The starting design is a 63-residue minibinder, a helix followed by two strands, modelled against a cellulose binding domain-containing protein from Streptomyces.

Target sequence: MTGLTAGTAYTFAVYARDAAGNRSPRSAPVNITTEDTPGGTCSVVHRATNEWPGGFQGEIVIRNTGTTAVNGWTLAFAFADGQTITNMWGGTPTQTGADVRVAAASYTAGIPAGGSVTVGFIGSKGATNTAPTAFTLNGGTCAAA

Starting binder: SDDDEDLAIIREMMEEMLQPAETLMKMLEKADVESMTNNFTQEGELSGGRRLTMTMQLEYRRR

The binder's helix lies across target Tyr107, Trp89, Ile122 and Trp52. Its first strand makes backbone hydrogen bonds along the same surface, and its second reaches target Val14 and Arg17. All structures and effects on binding here are computed, not measured. Each round alters the parent, the best design so far.

## Round 1: P20N

Binder Pro20 rests against target Asn87 and Trp89. If we introduce P20N, does predicted binding go down? Yes, it drops sharply, and the change is discarded. Asn20 hydrogen-bonds to target Asn87 and still meets Trp89, but binder Met17 loses that tryptophan. Proline may shape the helix to fit here in a way a hydrogen bond cannot replace.

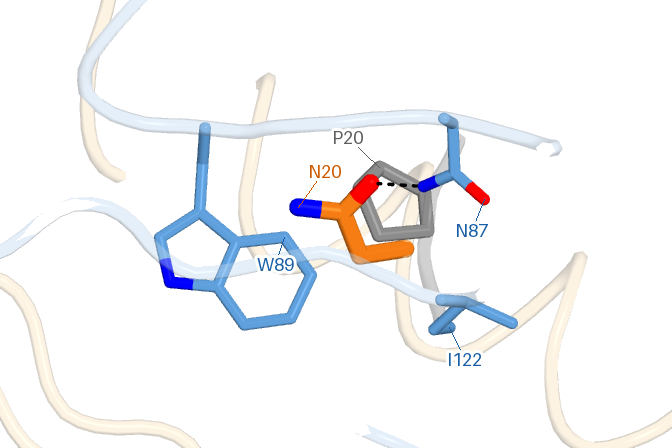
P20N beside target Asn87, Trp89 and Ile122, with the old side chain gray, the new one orange and target residues blue. In every panel, a dashed line is a polar contact in that particular model; the text counts only contacts that most of the models share.

## Round 2: E12R+E45D

Binder Glu12 contacts target Ser106 and Tyr107, while binder Glu45 pairs with Tyr107's backbone. Does E12R+E45D make a weaker predicted binder? Not weaker, just equivalent, so the parent stays. The binder repositions and Arg12 leaves the tyrosine, but the hydrogen bonds from both positions survive, which may be enough.

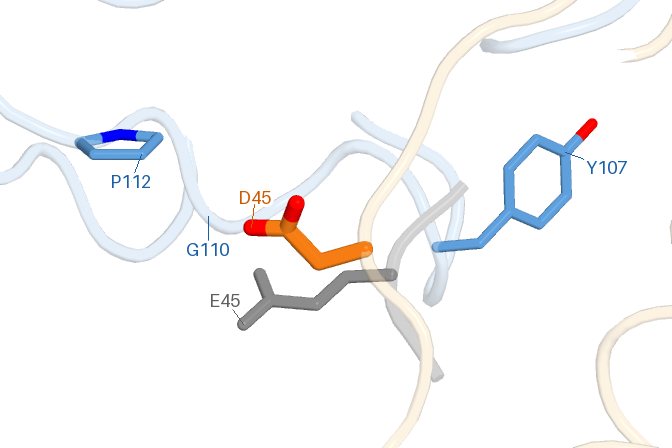
E45D with target Tyr107, Gly110 and Pro112.

## Round 3: Q42E

Binder Gln42 lies against target Trp89 and hydrogen-bonds to Tyr107. Is Q42E predicted to strengthen or weaken binding? Neither, and the parent stands. The similarly shaped glutamate keeps both partners, although binder Glu16 and Asn38 lose hydrogen bonds to target Tyr107 and Asn50, respectively.

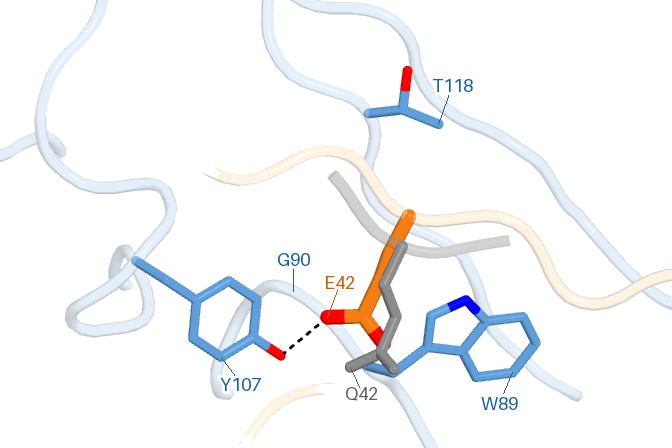
Q42E with target Trp89, Tyr107 and Thr118.

## Round 4: Q57V

Binder Gln57 only grazes target Ala9. Does Q57V gain or lose predicted affinity? Neither, so it is not kept. Valine brushes target Thr11 instead, suggesting that neither side chain contributes much.

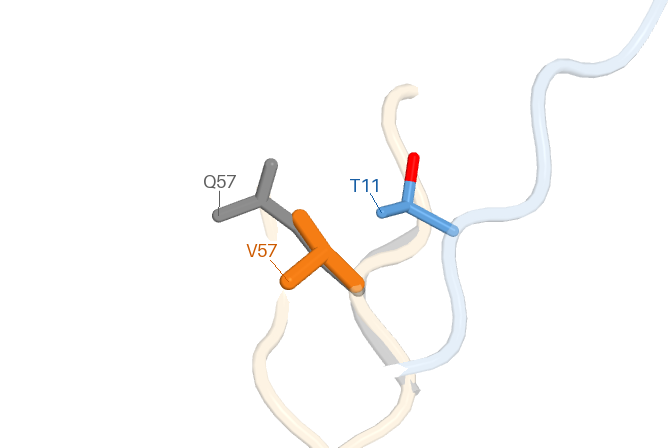
Q57V beside target Thr11.

## Round 5: M27R+M56Q

Binder Met27 sits against target Trp52 and Ile122, and binder Met56 skims target Tyr10 and Thr11. With M27R+M56Q, does predicted binding fall? Yes, and the parent stays. Arg27 keeps the tryptophan but loses the isoleucine, and Gln56 has no lasting contact. A charge probably suits this hydrophobic patch poorly, though either change could be responsible.

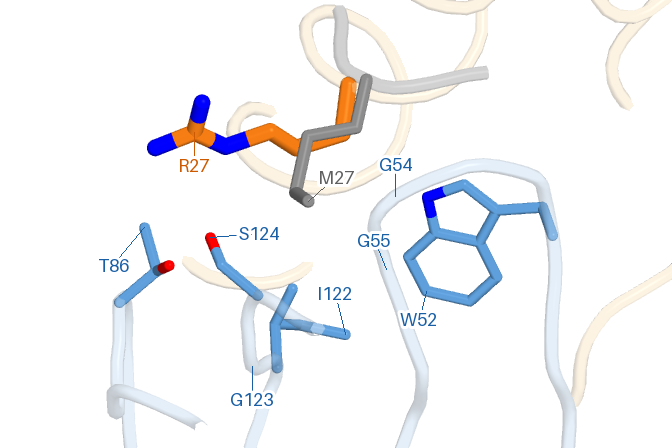
M27R with target Trp52, Thr86 and Ile122.

## Round 6: L24E+R50M

Binder Leu24 nestles against target Trp52 and Ile122, while binder Arg50 has no regular target partner. Is L24E+R50M expected to be a weaker binder? Yes, far weaker, and it is dropped. The binder moves, with Glu24 still against the same residues and Met50 unengaged. The likely cost is taking a carboxylate out of water and into a nonpolar site, though L24E is not tested alone.

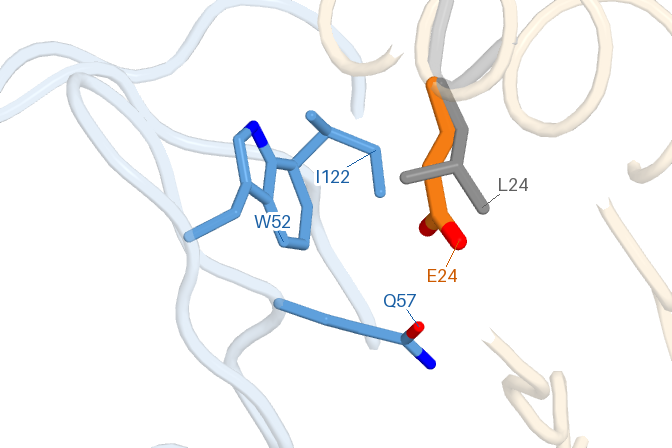
L24E with target Trp52, Gln57 and Ile122.

## Round 7: L52D+T53L

Binder Leu52 leans on target Val14, and binder Thr53 lightly meets target Ala13 through Tyr15. Is L52D+T53L predicted to strengthen or weaken binding? To weaken it, so the parent remains. Asp52 loses contact, Leu53 only grazes target Thr118, and binder Glu12 and Glu45 let go of target Tyr107. Lost hydrophobic packing may contribute, but the two changes cannot be separated.

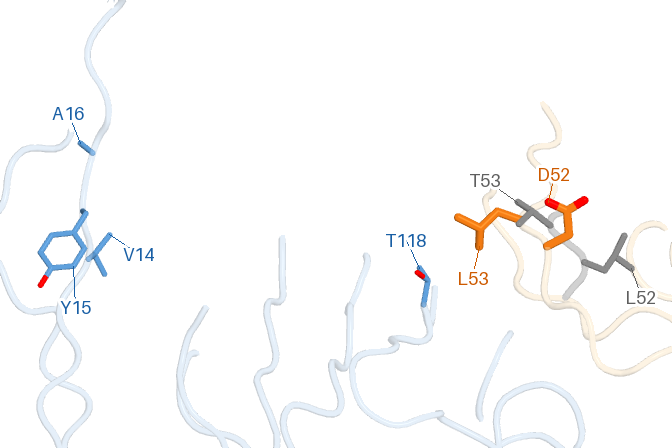
L52D+T53L with target Val14, Tyr15, Ala16 and Thr118.

## Round 8: N38T

Binder Asn38 hydrogen-bonds to target Asn50 and Gln57. Does N38T gain or lose modelled affinity? Neither, and it is set aside. Threonine bonds to the same partners, so its hydroxyl appears to stand in for the amide.

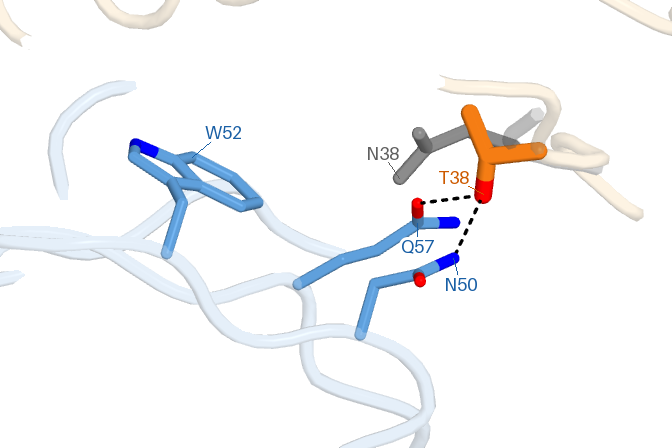
N38T with target Asn50, Trp52 and Gln57.

## Round 9: M36Q

Binder Met36 presses against target Asn50 and Trp52. If we introduce M36Q, does predicted binding go down? No, it goes up, and this becomes the parent. Gln36 only skims target Asn50, Glu51 and Trp52, so its contacts do not explain the gain. The binder also settles into a different position, which may matter more.

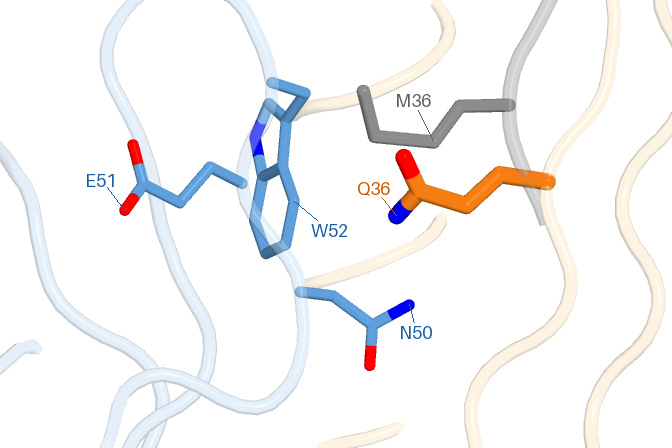
M36Q with target Asn50, Glu51 and Trp52.

## Round 10: L52M

In the new parent, binder Leu52 just brushes target Ala16, Arg17 and Ala19. Does L52M make a weaker predicted binder? No, an equivalent one, and leucine stays. Methionine finds no lasting partner, but there was probably little to lose.

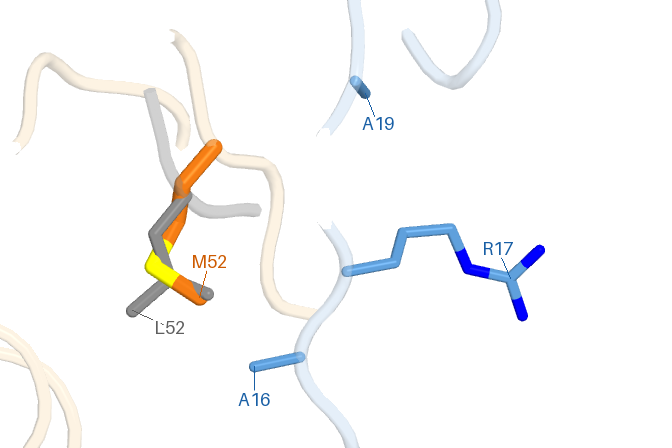
L52M with target Ala16, Arg17 and Ala19.

## Round 11: R63Q

The binder's terminal Arg63 rests on target Gly7. Is R63Q predicted to strengthen or weaken binding? Neither, so the parent holds. Gln63 disengages while binder Thr53 picks up target Tyr15, and the terminal contact looks dispensable.

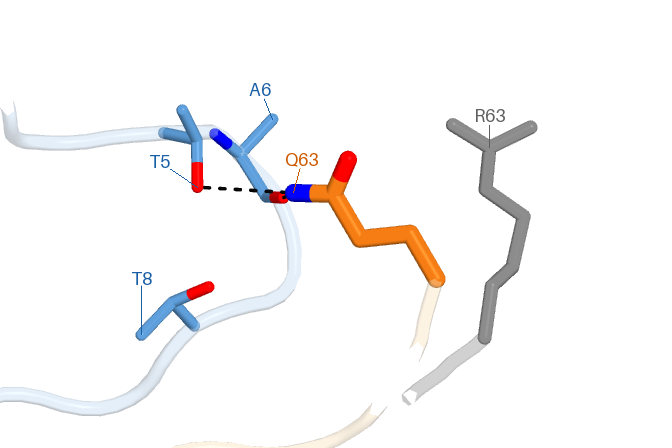
R63Q near target Thr5, Ala6 and Thr8, with the old binder overlaid on the new pose.

## Round 12: K26R+E59D

Binder Lys26 has no stable target contact, and binder Glu59 pairs backbones with target Thr11. Does K26R+E59D gain or lose predicted affinity? Neither, and the parent stays. Both changes conserve charge, and neither new residue holds the target, suggesting that this backbone pairing adds little.

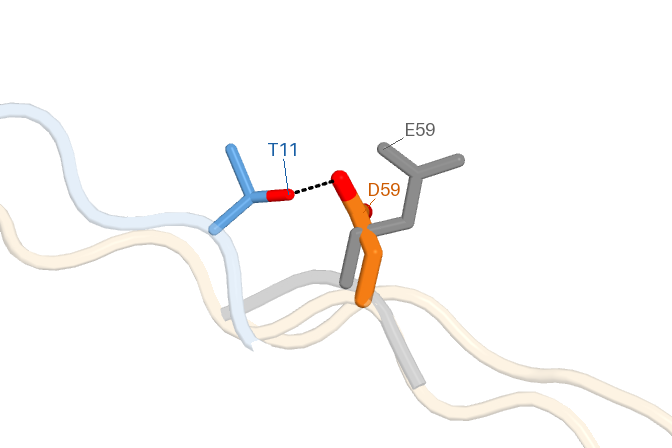
E59D beside target Thr11.

## Round 13: P20I+E43M

Binder Pro20 meets target Asn87 and Trp89, and binder Glu43 hydrogen-bonds to target Thr118. With P20I+E43M, does predicted binding drop? Yes, and the pair is discarded. The binder shifts, Ile20 keeps only the tryptophan, and Met43 makes glancing contacts without the hydrogen bond. A second setback on replacing proline suggests its shape matters, although E43M may share the blame.

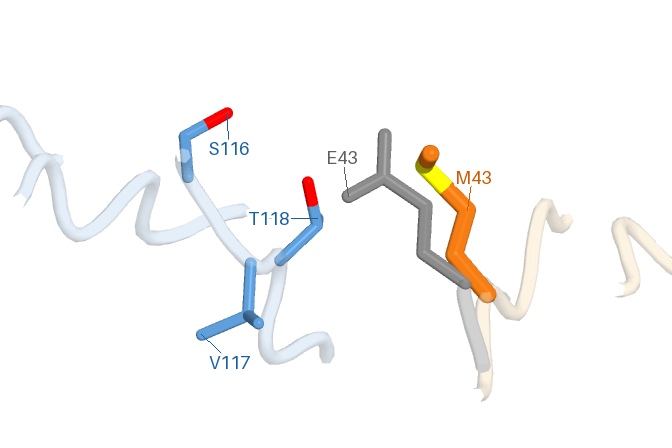
E43M with target Ser116, Val117 and Thr118.

## Round 14: L28A+G44E

Binder Leu28 lies on target Trp52, and binder Gly44 grazes target Tyr107. Is L28A+G44E expected to be a weaker binder? Yes, by a wide margin, so the parent stands. Ala28 falls short of the tryptophan, and Glu44 presses on the tyrosine. In the altered pose, binder Phe40 loses target Ile122 and binder Thr41 loses its backbone bond to target Trp89. Lost hydrophobic cover, crowding where glycine was, or both could explain this.

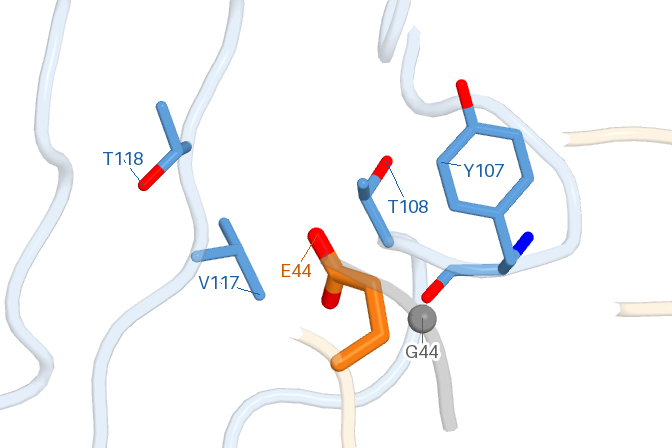
G44E with target Tyr107, Thr108, Val117 and Thr118.

## Round 15: E59Q

Binder Glu59 shares a backbone hydrogen bond with target Thr11. Is E59Q predicted to strengthen or weaken binding? Neither, and it is not kept. Both the bond and the charge disappear, so neither seems essential.

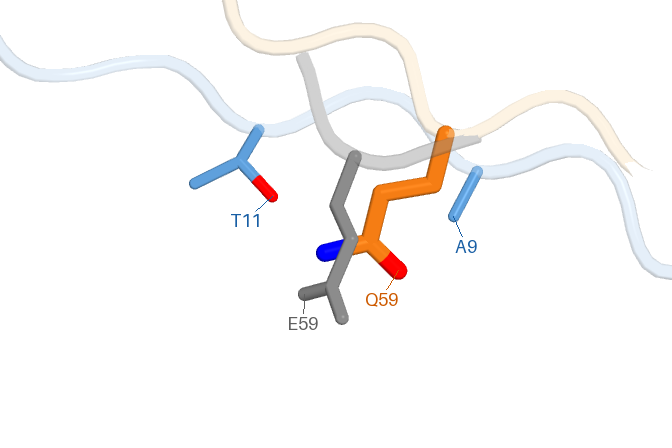
E59Q with target Ala9 and Thr11.

## Round 16: E29R+R61M

Binder Glu29 brushes target Thr5, and binder Arg61 pairs backbones with target Ala9. Does E29R+R61M gain or lose computed affinity? Neither, leaving the parent in place. The new residues make no lasting target contact, and both positions appear peripheral.

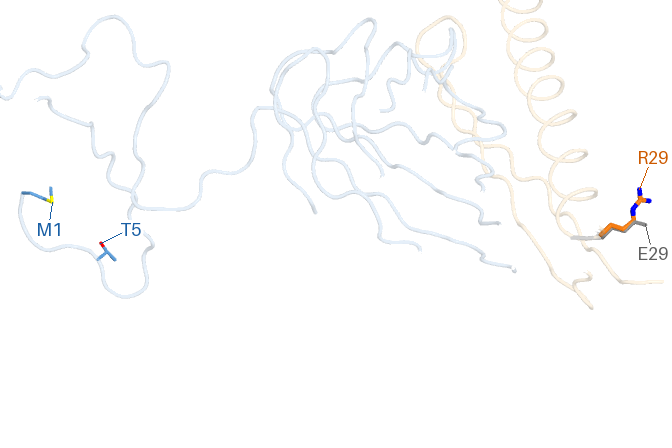
E29R with target Met1 and Thr5.

## Round 17: K26V+E59G

Binder Lys26 lacks a regular target partner, while binder Glu59 bonds to target Thr11 through the backbone. With K26V+E59G, does predicted binding go down? No, it holds steady, and the parent stays. Val26 remains unengaged, and Gly59 pairs with target Ala9 instead. Such pairing needs no side chain, consistent with this position's tolerance.

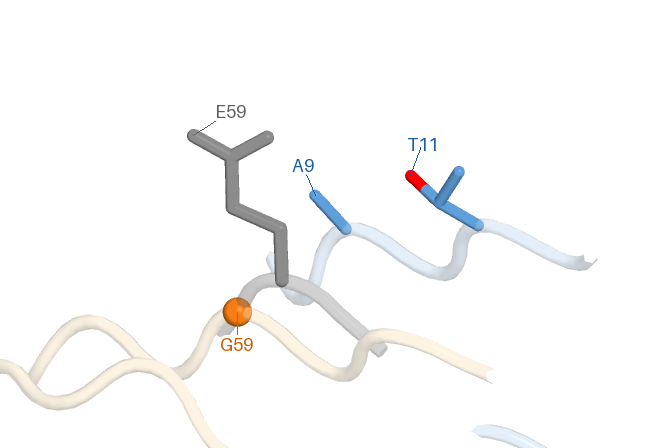
E59G with target Ala9 and Thr11.

## Round 18: N38F+T55F

Binder Asn38 touches target Asn50 and hydrogen-bonds to target Gln57, while binder Thr55 pairs backbones with target Tyr15. Does N38F+T55F make a weaker predicted binder? Stronger, in fact, and both changes are kept. Phe38 lies against target Asn50 and Trp52, and Phe55 pairs with target Ala13.

As the binder resettles, its Gln19 gains hydrogen bonds to target Asn87 and Met88, and its Gln36 bonds to target Asn50. Some contacts go, including that of binder Phe40 with target Ile122. Aromatic packing against target Trp52 is a plausible benefit, but neither change can take sole credit.

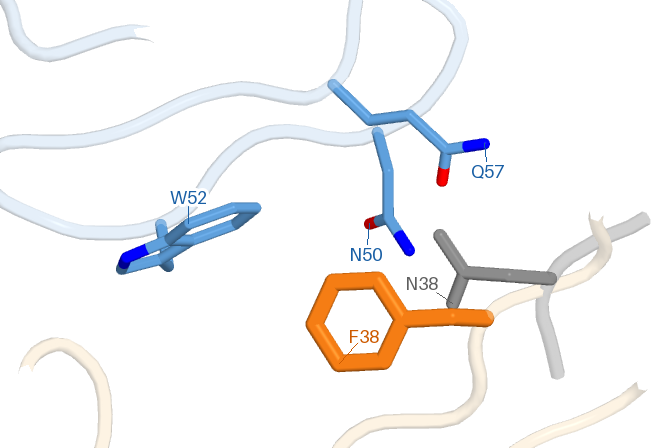
N38F with target Asn50, Trp52 and Gln57.

## What this target wants

The best design overall carries M36Q+N38F+T55F and is predicted to bind better than the start, with a confidently modelled interface.

Final binder: SDDDEDLAIIREMMEEMLQPAETLMKMLEKADVESQTFNFTQEGELSGGRRLTMFMQLEYRRR

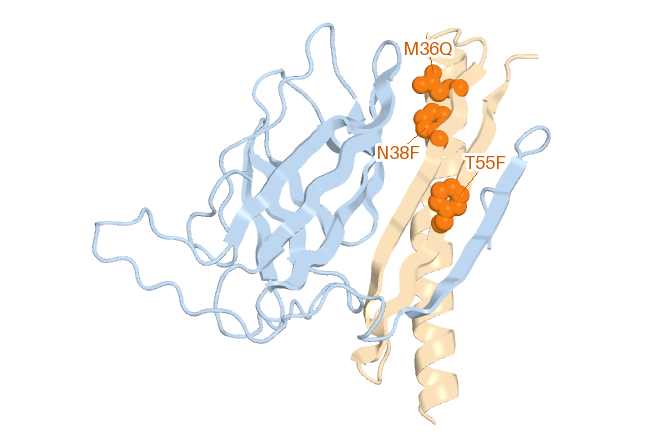
The whole final complex, with the target pale blue, the binder pale orange and side chains that differ from the start as orange spheres.

The predictions favor substantial hydrophobic side chains around target Trp52 and Ile122, supplied by binder Leu24, Met27 and Leu28. They favor proline at binder position 20, which joins binder Met17 and Phe40 against target Trp89. Glutamine is preferred to methionine at position 36, and phenylalanines at 38 and 55 are favored as a pair. Polar binder residues 12, 16, 42 and 45 meet target Tyr107, and the second strand pairs through its backbone with target Thr11, Ala13 and Tyr15.

Binder positions 26, 29, 57, 59, 61 and 63 tolerate the changes tried. The clearest thing to avoid is replacing Pro20. On the less certain evidence of paired changes, the predictions also discourage charges at binder positions 24, 27 and 52, and shrinking Leu28 while enlarging Gly44.